# Fitting a minibinder to an archaeal flavin reductase family protein

A lone tryptophan sits in a loop of this binding site, which also holds several arginines and a helical patch of serine, glycine and threonine. The target is a flavin reductase family protein from a Candidatus Bathyarchaeota archaeon, and its partner is a helical minibinder of 75 residues. All structures and effects on binding here are computed predictions, not measurements.

The target sequence: MKKIEVPTFRFLEETIKRMDQPGLLLVSGTSKQANVMTIGWGLPGILWGRPFFIVAVRPSRYTYQFIEETGDFTVNVPRRGMEEIVSYCGTVSGRDHNKFKEKGLTLLPSGHVKSPMIEECIIHYECKVAYKIKVVKEDLPSAIISSCYPRGDYHTLYFGEIISVHADENLNLEKD

The starting binder: SKRQVLNDEEVIKKVQMVLARQDPGEDVAREILARLAAAAKGTGTPADVAIFERLRDLLGDPRPNQLLVVAVALQ

Predicted starting complex, target first:
């Protein structure tokens, strides 16, 4: 599908809806070696007068080392019908699996970041890490520690400045 | 809401969808899915079998509470 550049927040509402169900696909790496994981949490918005997509990644996830190495990532909004692929990418480690090959995902070069995009997805956010912080246990309510961090492994929040957004030409959100 | 009757594979797939969005960590996700797979086949602990049957009931609701599903699966 031909990709066209779109205004940064043209598809904000749909991006948030699909992050909730079924989740979005976070990619980091290079065209030669990249990794994918599912994210169900993220904060697109405005910070420091610029558009951002904040994502949360546990240090234990394989993708973590890719983001640390490249300093960038893409957020890819799945097409309808990709729910099984999204579930797989969130529960299976890329250490042990080539998830792109196993699920028939095609990597496209990005225009502004090292990390590739996933062609089968409909909307793509190219993001450059401008800042990161590790979630601090002492700053969390005990309920969140109990529900999200019973074994530690506190997320790093990566503040990705949105450099460019692409979407399928003639995108029909009801069908795609 | 209309209650669905889910087969064993459908229950596990729906839990996998919830886990993927909740990001409990790869080891935790693997452990939960393995315990539910064993429970579905009758080789799990009685507690895990009970959790699996509760998940079948909860996920039969067209709009299940995602946090409740994860909490029940982690018990």
């Amino acid at each position: 599908m031909k990709k066209i550049e779109v205004p940064t927040f043209r598809f904000l509402e749909e991006t948030i809806k699909r992050m909730d169900q079924p989740g979005l696909l976070l990619v980091s790496g290079t065209s030669k070696q990249a990794n994918v994981m599912t994210i169900g949490w993220g904060l697109p918005g405005i910070l420091w007068g610029r558009p951002f997509f904040i994502v949360a990644v546990r240090p234990s996830r394989y993708t973590y080392q890719f983001i640390e190495e490249t300093g960038d990532f893409t957020v890819n909004v799945p097409r309808r019908g990709m729910e099984e692929i999204v579930s797989y990418c969130g529960t299976v480690s890329g250490r042990d699996h080539n998830k792109f090959k196993e699920k028939g995902l095609t990597l496209l070069p990005s225009g502004h970041v090292k990390s590739p995009m996933i062609e089968e997805c409909i909307i793509h956010y190219e993001c450059k890490v401008a800042y990161k912080i590790k979630v601090v246990k002492e700053d969390l309510p005990s309920a969140i520690i109990s529900s999200c961090y019973p074994r530690g492994d506190y997320h790093t929040l990566y503040f990705g400045e949105i450099i460019s957004v692409h979407a399928d030409e003639n995108l029909n959100l009801e069908k795609d | 809401s209309k209650r669905q009757v889910l087969n064993d594979e459908e229950v596990i797939k729906k839990v996998q969808m919830v886990l993927a969005r909740q990001d409990p960590g790869e080891d935790v996700a693997r452990e939960i899915l393995a315990r539910l797979a064993a429970a579905a086949k009758g080789t799990g602990t009685p507690a895990d079998v009970a959790i699996f049957e509760r998940l079948r009931d909860l996920l039969g609701d067209p709009r299940p509470n995602q946090l409740l599903v994860v909490a029940v699966a982690l018990q």

Each mutant carries one or two replacements and is compared with the template, meaning the best design so far.

1. What does L19R do in the binder's first helix? The modelled interaction gets much weaker. The leucine only grazes target T91, but with arginine the binder has no reliable placement. A long, charged side chain may be hard to accommodate here.

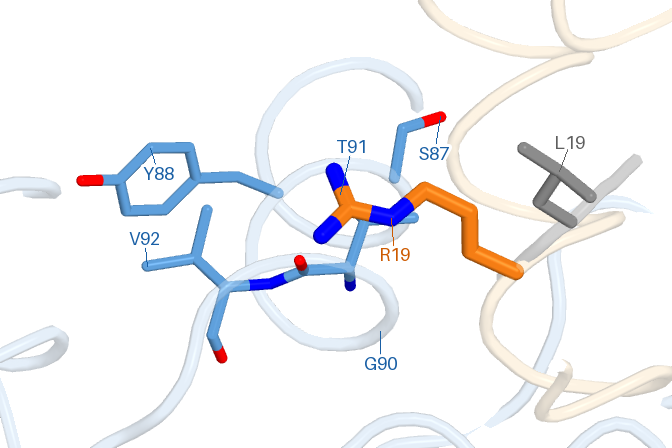
L19R, laid onto the earlier design's pose near target S87, Y88 and T91, with the old side chain gray, the new one orange and target residues blue. Throughout, dashed lines are the polar contacts of just the one model drawn; the text follows the consensus of the predictions, so the two can differ.

2. How does Q22H, further along that helix, fare? This mutant is expected to be a stronger binder, and it becomes the template. Glutamine brushes target W41, while histidine brushes both W41 and R58. Such faint contacts do not explain the gain.

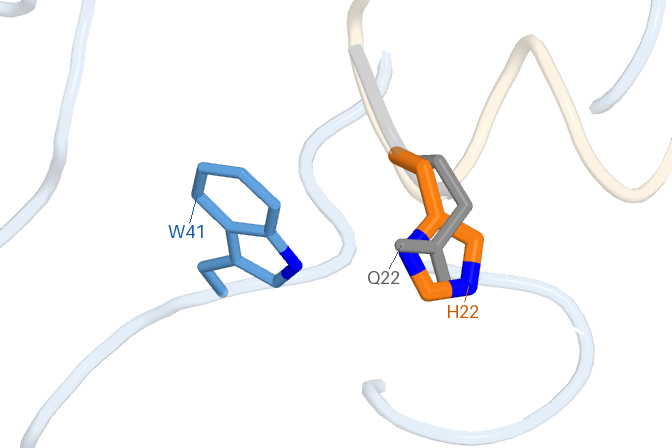
Q22H beside target W41.

3. What happens when A20F in the first helix joins A29G in the second? Predicted binding weakens. Binder A20 rests against target T38, S87 and G90, whereas phenylalanine lies against G90 and T91. Glycine gives up the contact of A29 with target T91, and binder L33 loses its own too. Either the added bulk or the lost methyl group could be responsible.

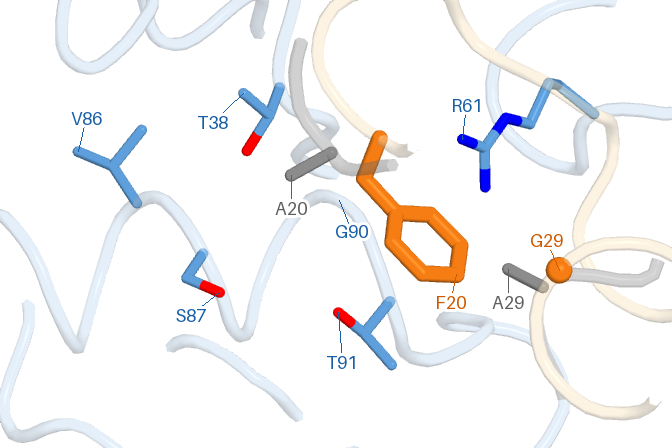
A20F and A29G near target T38, S87, G90 and T91.

4. Does L74Q, in the fourth helix, make a difference? The modelled interaction stays about the same, and the template keeps its leucine. Both side chains skim target P150 and R151, and glutamine also skims S147. Extra packing by binder R21 and H22 brings no clear benefit.

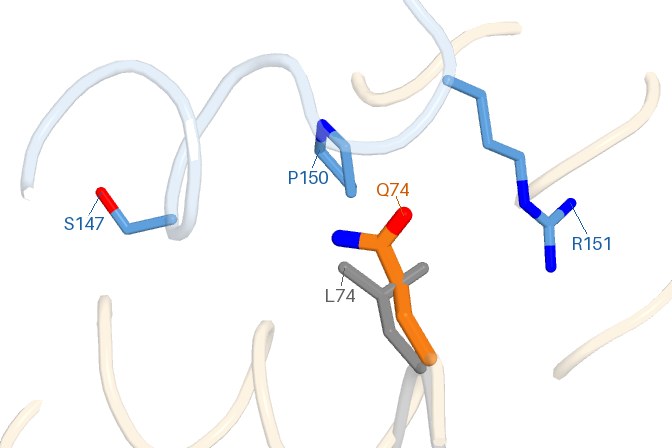
L74Q alongside target S147, P150 and R151.

5. What about Q16Y in the first helix? A weaker binder is expected. Glutamine packs against target S87 and T91 and hydrogen bonds to T91. Tyrosine keeps the packing but trades that bond for others to target E84 and the Y88 backbone. Meanwhile, binder V28 and L33 lose their contacts, and binder D27 approaches the like charge of target D96, so fitting the ring may disturb the second helix.

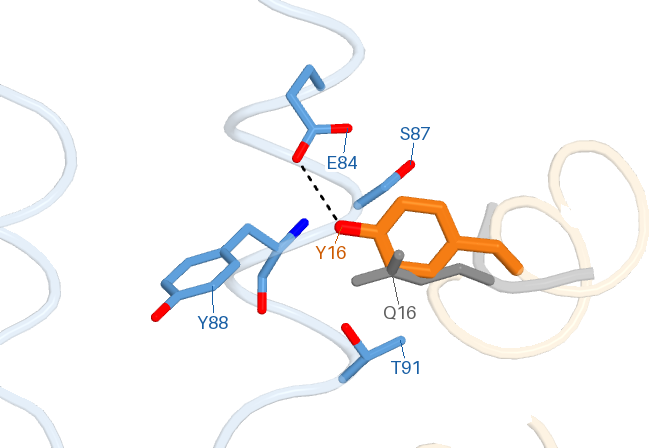
Q16Y with target E84, S87, Y88 and T91.

6. How do R21H and E26H work out together? The modelled interaction becomes far weaker, with no dependable binding position. In the template, R21 of the first helix lies along target P22 and G23 and bonds to the backbones of D20 and G40. E26, in the second helix, forms salt bridges with target R61 and R95 and a hydrogen bond to S93. Mostly neutral histidine probably substitutes poorly, although the two replacements cannot be separated.

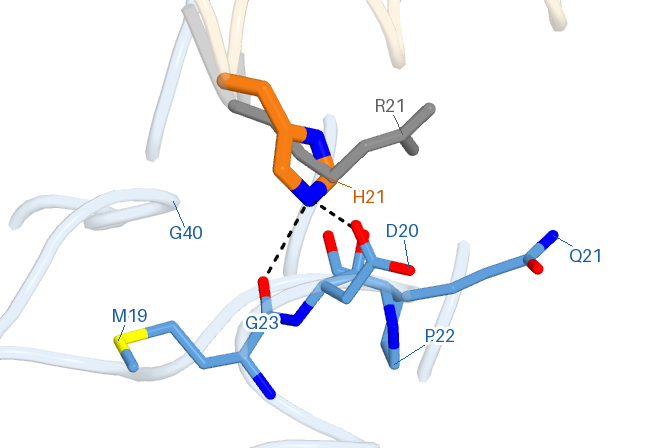
R21H beside target D20, Q21, P22, G23 and G40.

7. What follows from P24E, in the loop between the first two helices? The mutant is expected to be a much weaker binder, and its placement is uncertain. Proline hardly reaches target R58, so its value may lie in its rigid ring, which could hold the neighboring binder residues D23 and E26 in position.

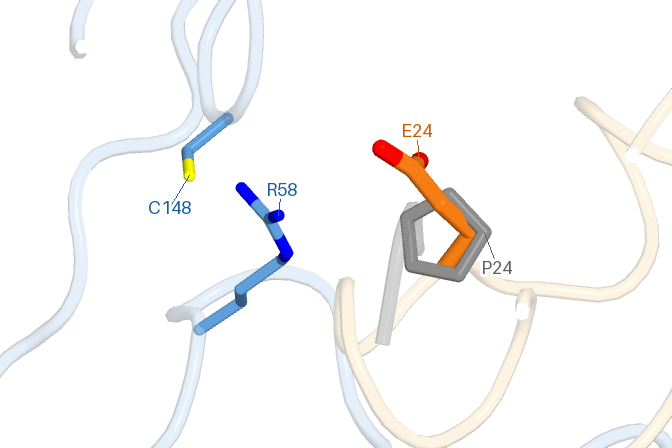
P24E near target R58 and C148.

8. And if H22I is paired with E26S? Predicted binding falls sharply, and no convincing complex emerges. Isoleucine replaces a histidine in light contact with target W41 and R58, while serine cannot form salt bridges with R61 and R95. Both mutants that replace binder E26 fare badly, hinting that its charge matters, but neither isolates it.

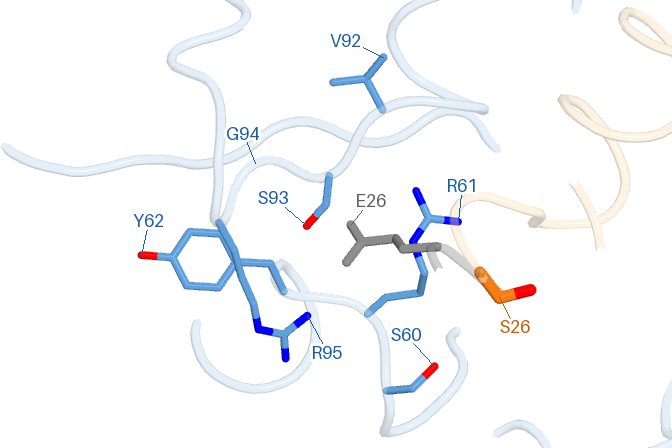
E26S among target R61, Y62, S93 and R95.

9. How does the loop respond to P24D? The modelled interaction gets weaker, though less so than with glutamate. Aspartate gains a salt bridge to target R58, while binder E31 loses its bridge to target R151. Both acids trail proline, which suggests that loop shape counts for more here than another charge pair.

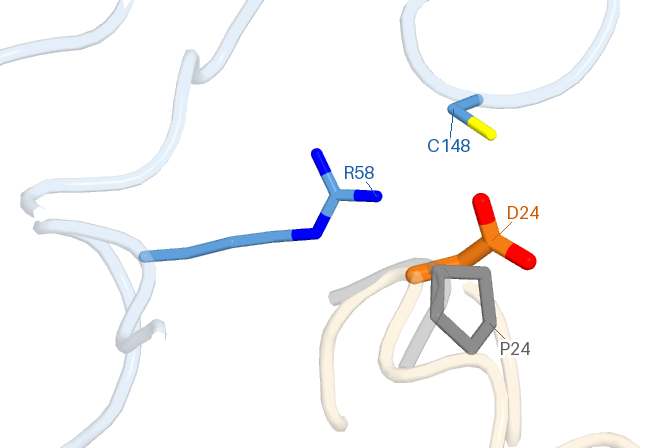
P24D with target R58 and C148.

10. What does R21K change? Expected binding is essentially unaltered, and arginine stays in the template. Lysine preserves the bond to the target's D20 backbone and the packing against P22 and G23, and it also bonds to Q21. Either long, positive side chain seems able to serve this target loop.

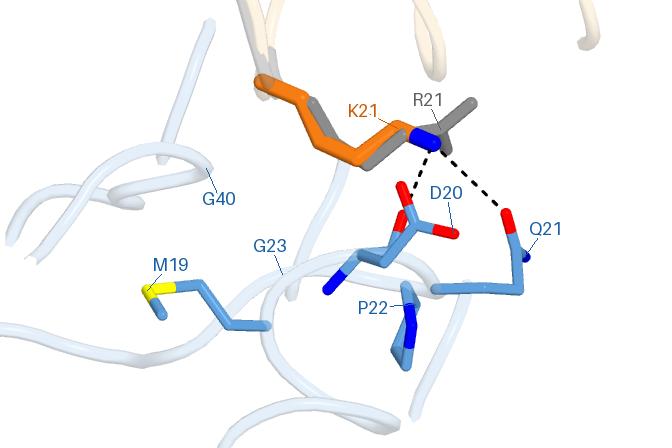
R21K against target D20, Q21, P22, G23 and G40.

11. Where does A20Y lead? It gives a far weaker modelled interaction, without a trustworthy pose. Alanine fits against target T38, S87 and G90, and a glycine lets a partner helix come very close. Together with the phenylalanine mutant, this suggests there is little room for an aromatic ring.

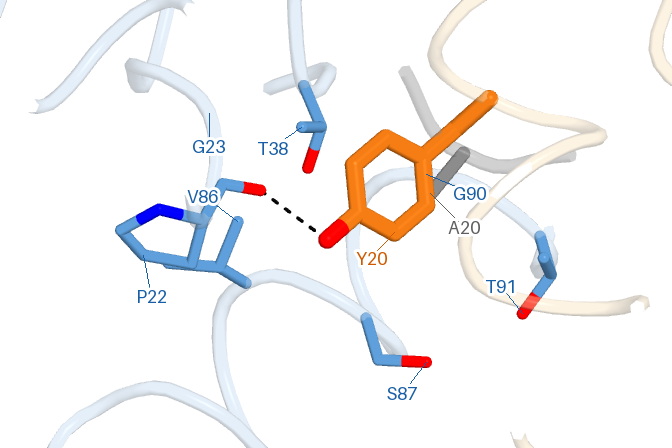
A20Y facing target T38, S87, G90 and T91.

12. What comes of combining K14A and Q16R in the first helix? The mutant is predicted to bind about as well as the template, and neither replacement is kept. Position 14 has no lasting target contact either way. Arginine reproduces glutamine's packing against target S87 and T91 and, unlike tyrosine, retains the hydrogen bond to T91.

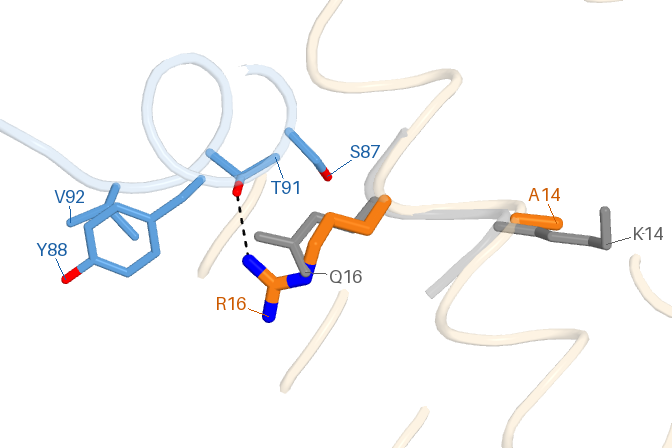
Q16R and K14A, shown with target S87, Y88, T91 and V92.

13. What is the effect of D23Y in the binder's loop? A much weaker binder is expected. Aspartate forms salt bridges with target R58 and R61, hydrogen bonds to H155, and bonds to R58 through its backbone. Tyrosine merely rests against R58 and P150, and binder V28 and E31 lose hold of target R151. Aromatic packing appears to be a poor substitute for negative charge among these arginines.

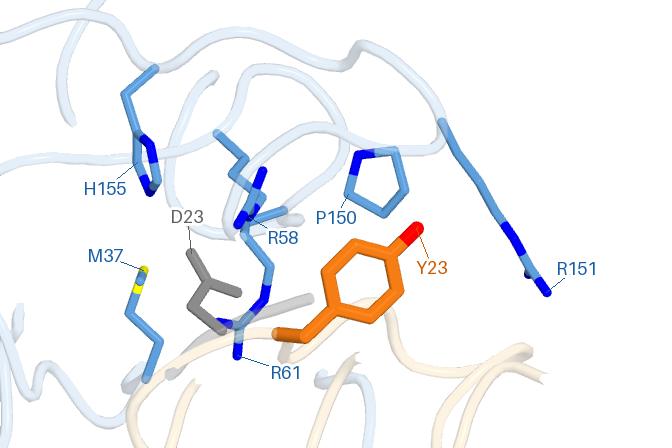
D23Y amid target R58, R61, P150 and H155.

14. How does L19T compare with the template? The modelled interaction weakens. Threonine grazes target T91 just as leucine does, so the direct contact explains little. Elsewhere, binder Q16 loses its packing against target S87, and binder L74 gains some against P150. Threonine's lower preference for helices may contribute.

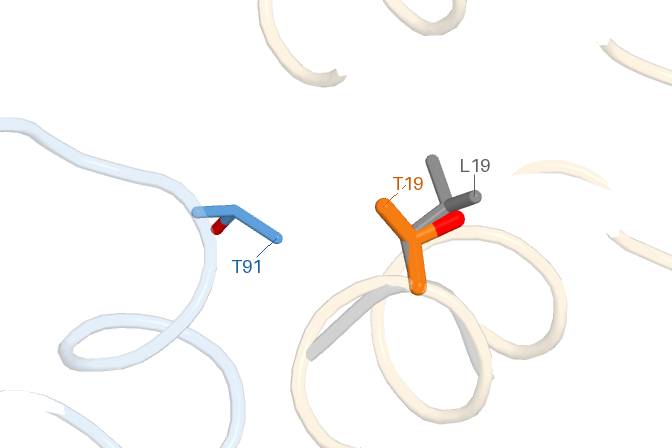
L19T next to target T91.

15. What do M17L in the first helix and V28D in the second do together? They are expected to make a weaker binder. Position 17 stays in faint contact with target S87, while position 28 exchanges packing against target R151 for a salt bridge. An exposed charge pair may not repay the lost packing, but M17L could also be responsible.

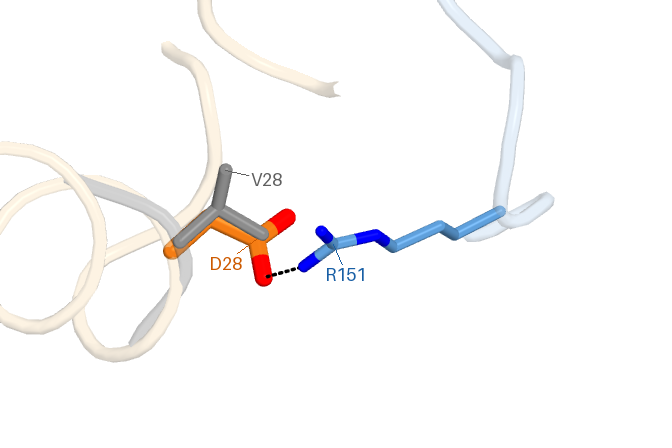
V28D beside target R151.

16. How does the second helix take L33K? Binding is predicted to weaken. Leucine leans on target T91, whereas lysine finds no stable partner, and binder Q16 loses both its bond to T91 and its packing against S87. A nonpolar side chain probably helps seat this part of the binder.

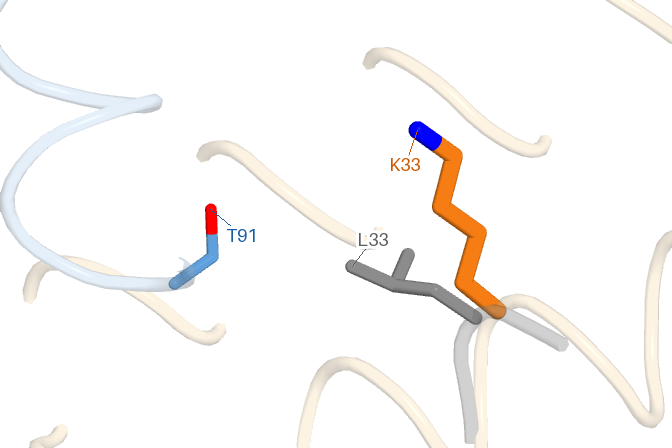
L33K near target T91.

17. What happens with Q66E and L74Q, both in the fourth helix? The modelled interaction gets stronger, and this mutant becomes the template. Position 66, previously without a steady partner, now hydrogen bonds to target Q21, and Q74 bonds to target R151. Binder L67 also settles against target C148, although binder D23 loses its bond to H155 and binder E31 its bridge to R151. Since L74Q alone changes little, the gain seems to need Q66E, either by itself or in cooperation with Q74.

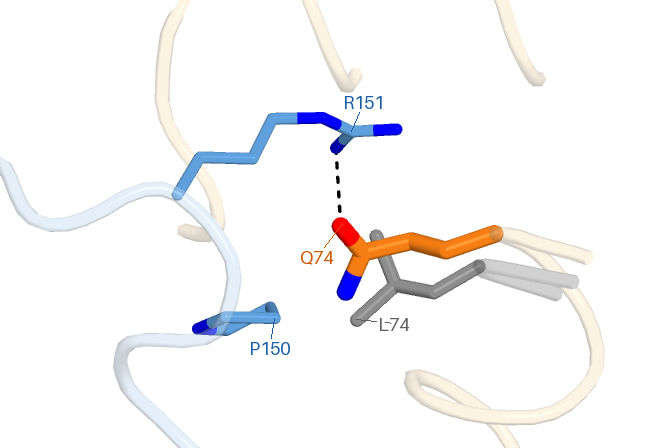
L74Q with target P150 and R151.

The best design carries Q22H, Q66E and L74Q. It is expected to be a much stronger binder than the starting design, and its interface is predicted with confidence.

Its sequence: SKRQVLNDEEVIKKVQMVLARHDPGEDVAREILARLAAAAKGTGTPADVAIFERLRDLLGDPRPNELLVVAVAQQ

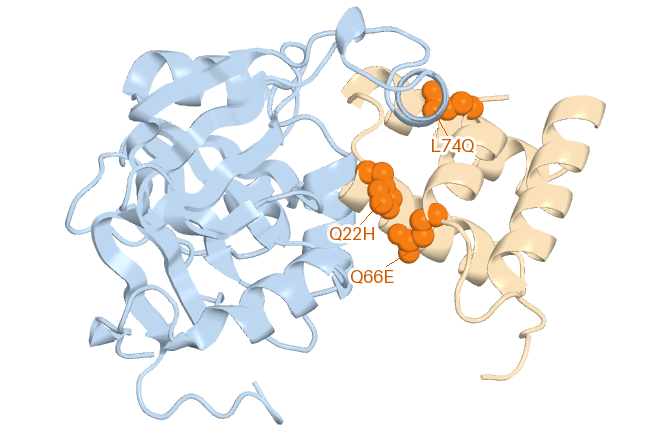
The whole final complex, with the target pale blue, the binder pale orange and the side chains that differ from the start as orange spheres.

For this target, the predictions favor acidic side chains placed precisely among the arginines. Binder D23 pairs with target R58 and R61, and binder E26 with R61 and R95. Between them, P24 does better than either acid tried, perhaps by shaping the loop.

Against the target helix bearing S87, G90 and T91, they favor a close fit: alanines at binder positions 20 and 29, leucines at 19 and 33, and glutamine or arginine at 16 to bond with T91. The target's D20 to G23 stretch accepts arginine or lysine at binder position 21. Histidine is preferred to glutamine at 22, and in the final complex it hydrogen bonds to target W41. In the fourth helix, E66 and Q74 together add polar links to target Q21 and R151.

The predictions argue against aromatic rings at binder positions 16, 20 and 23, positive charge at 19 or 33, and probably the removal of E26. They also caution against adding a salt bridge for its own sake, since the mutants that gain one at position 24 or 28 are both expected to be weaker binders.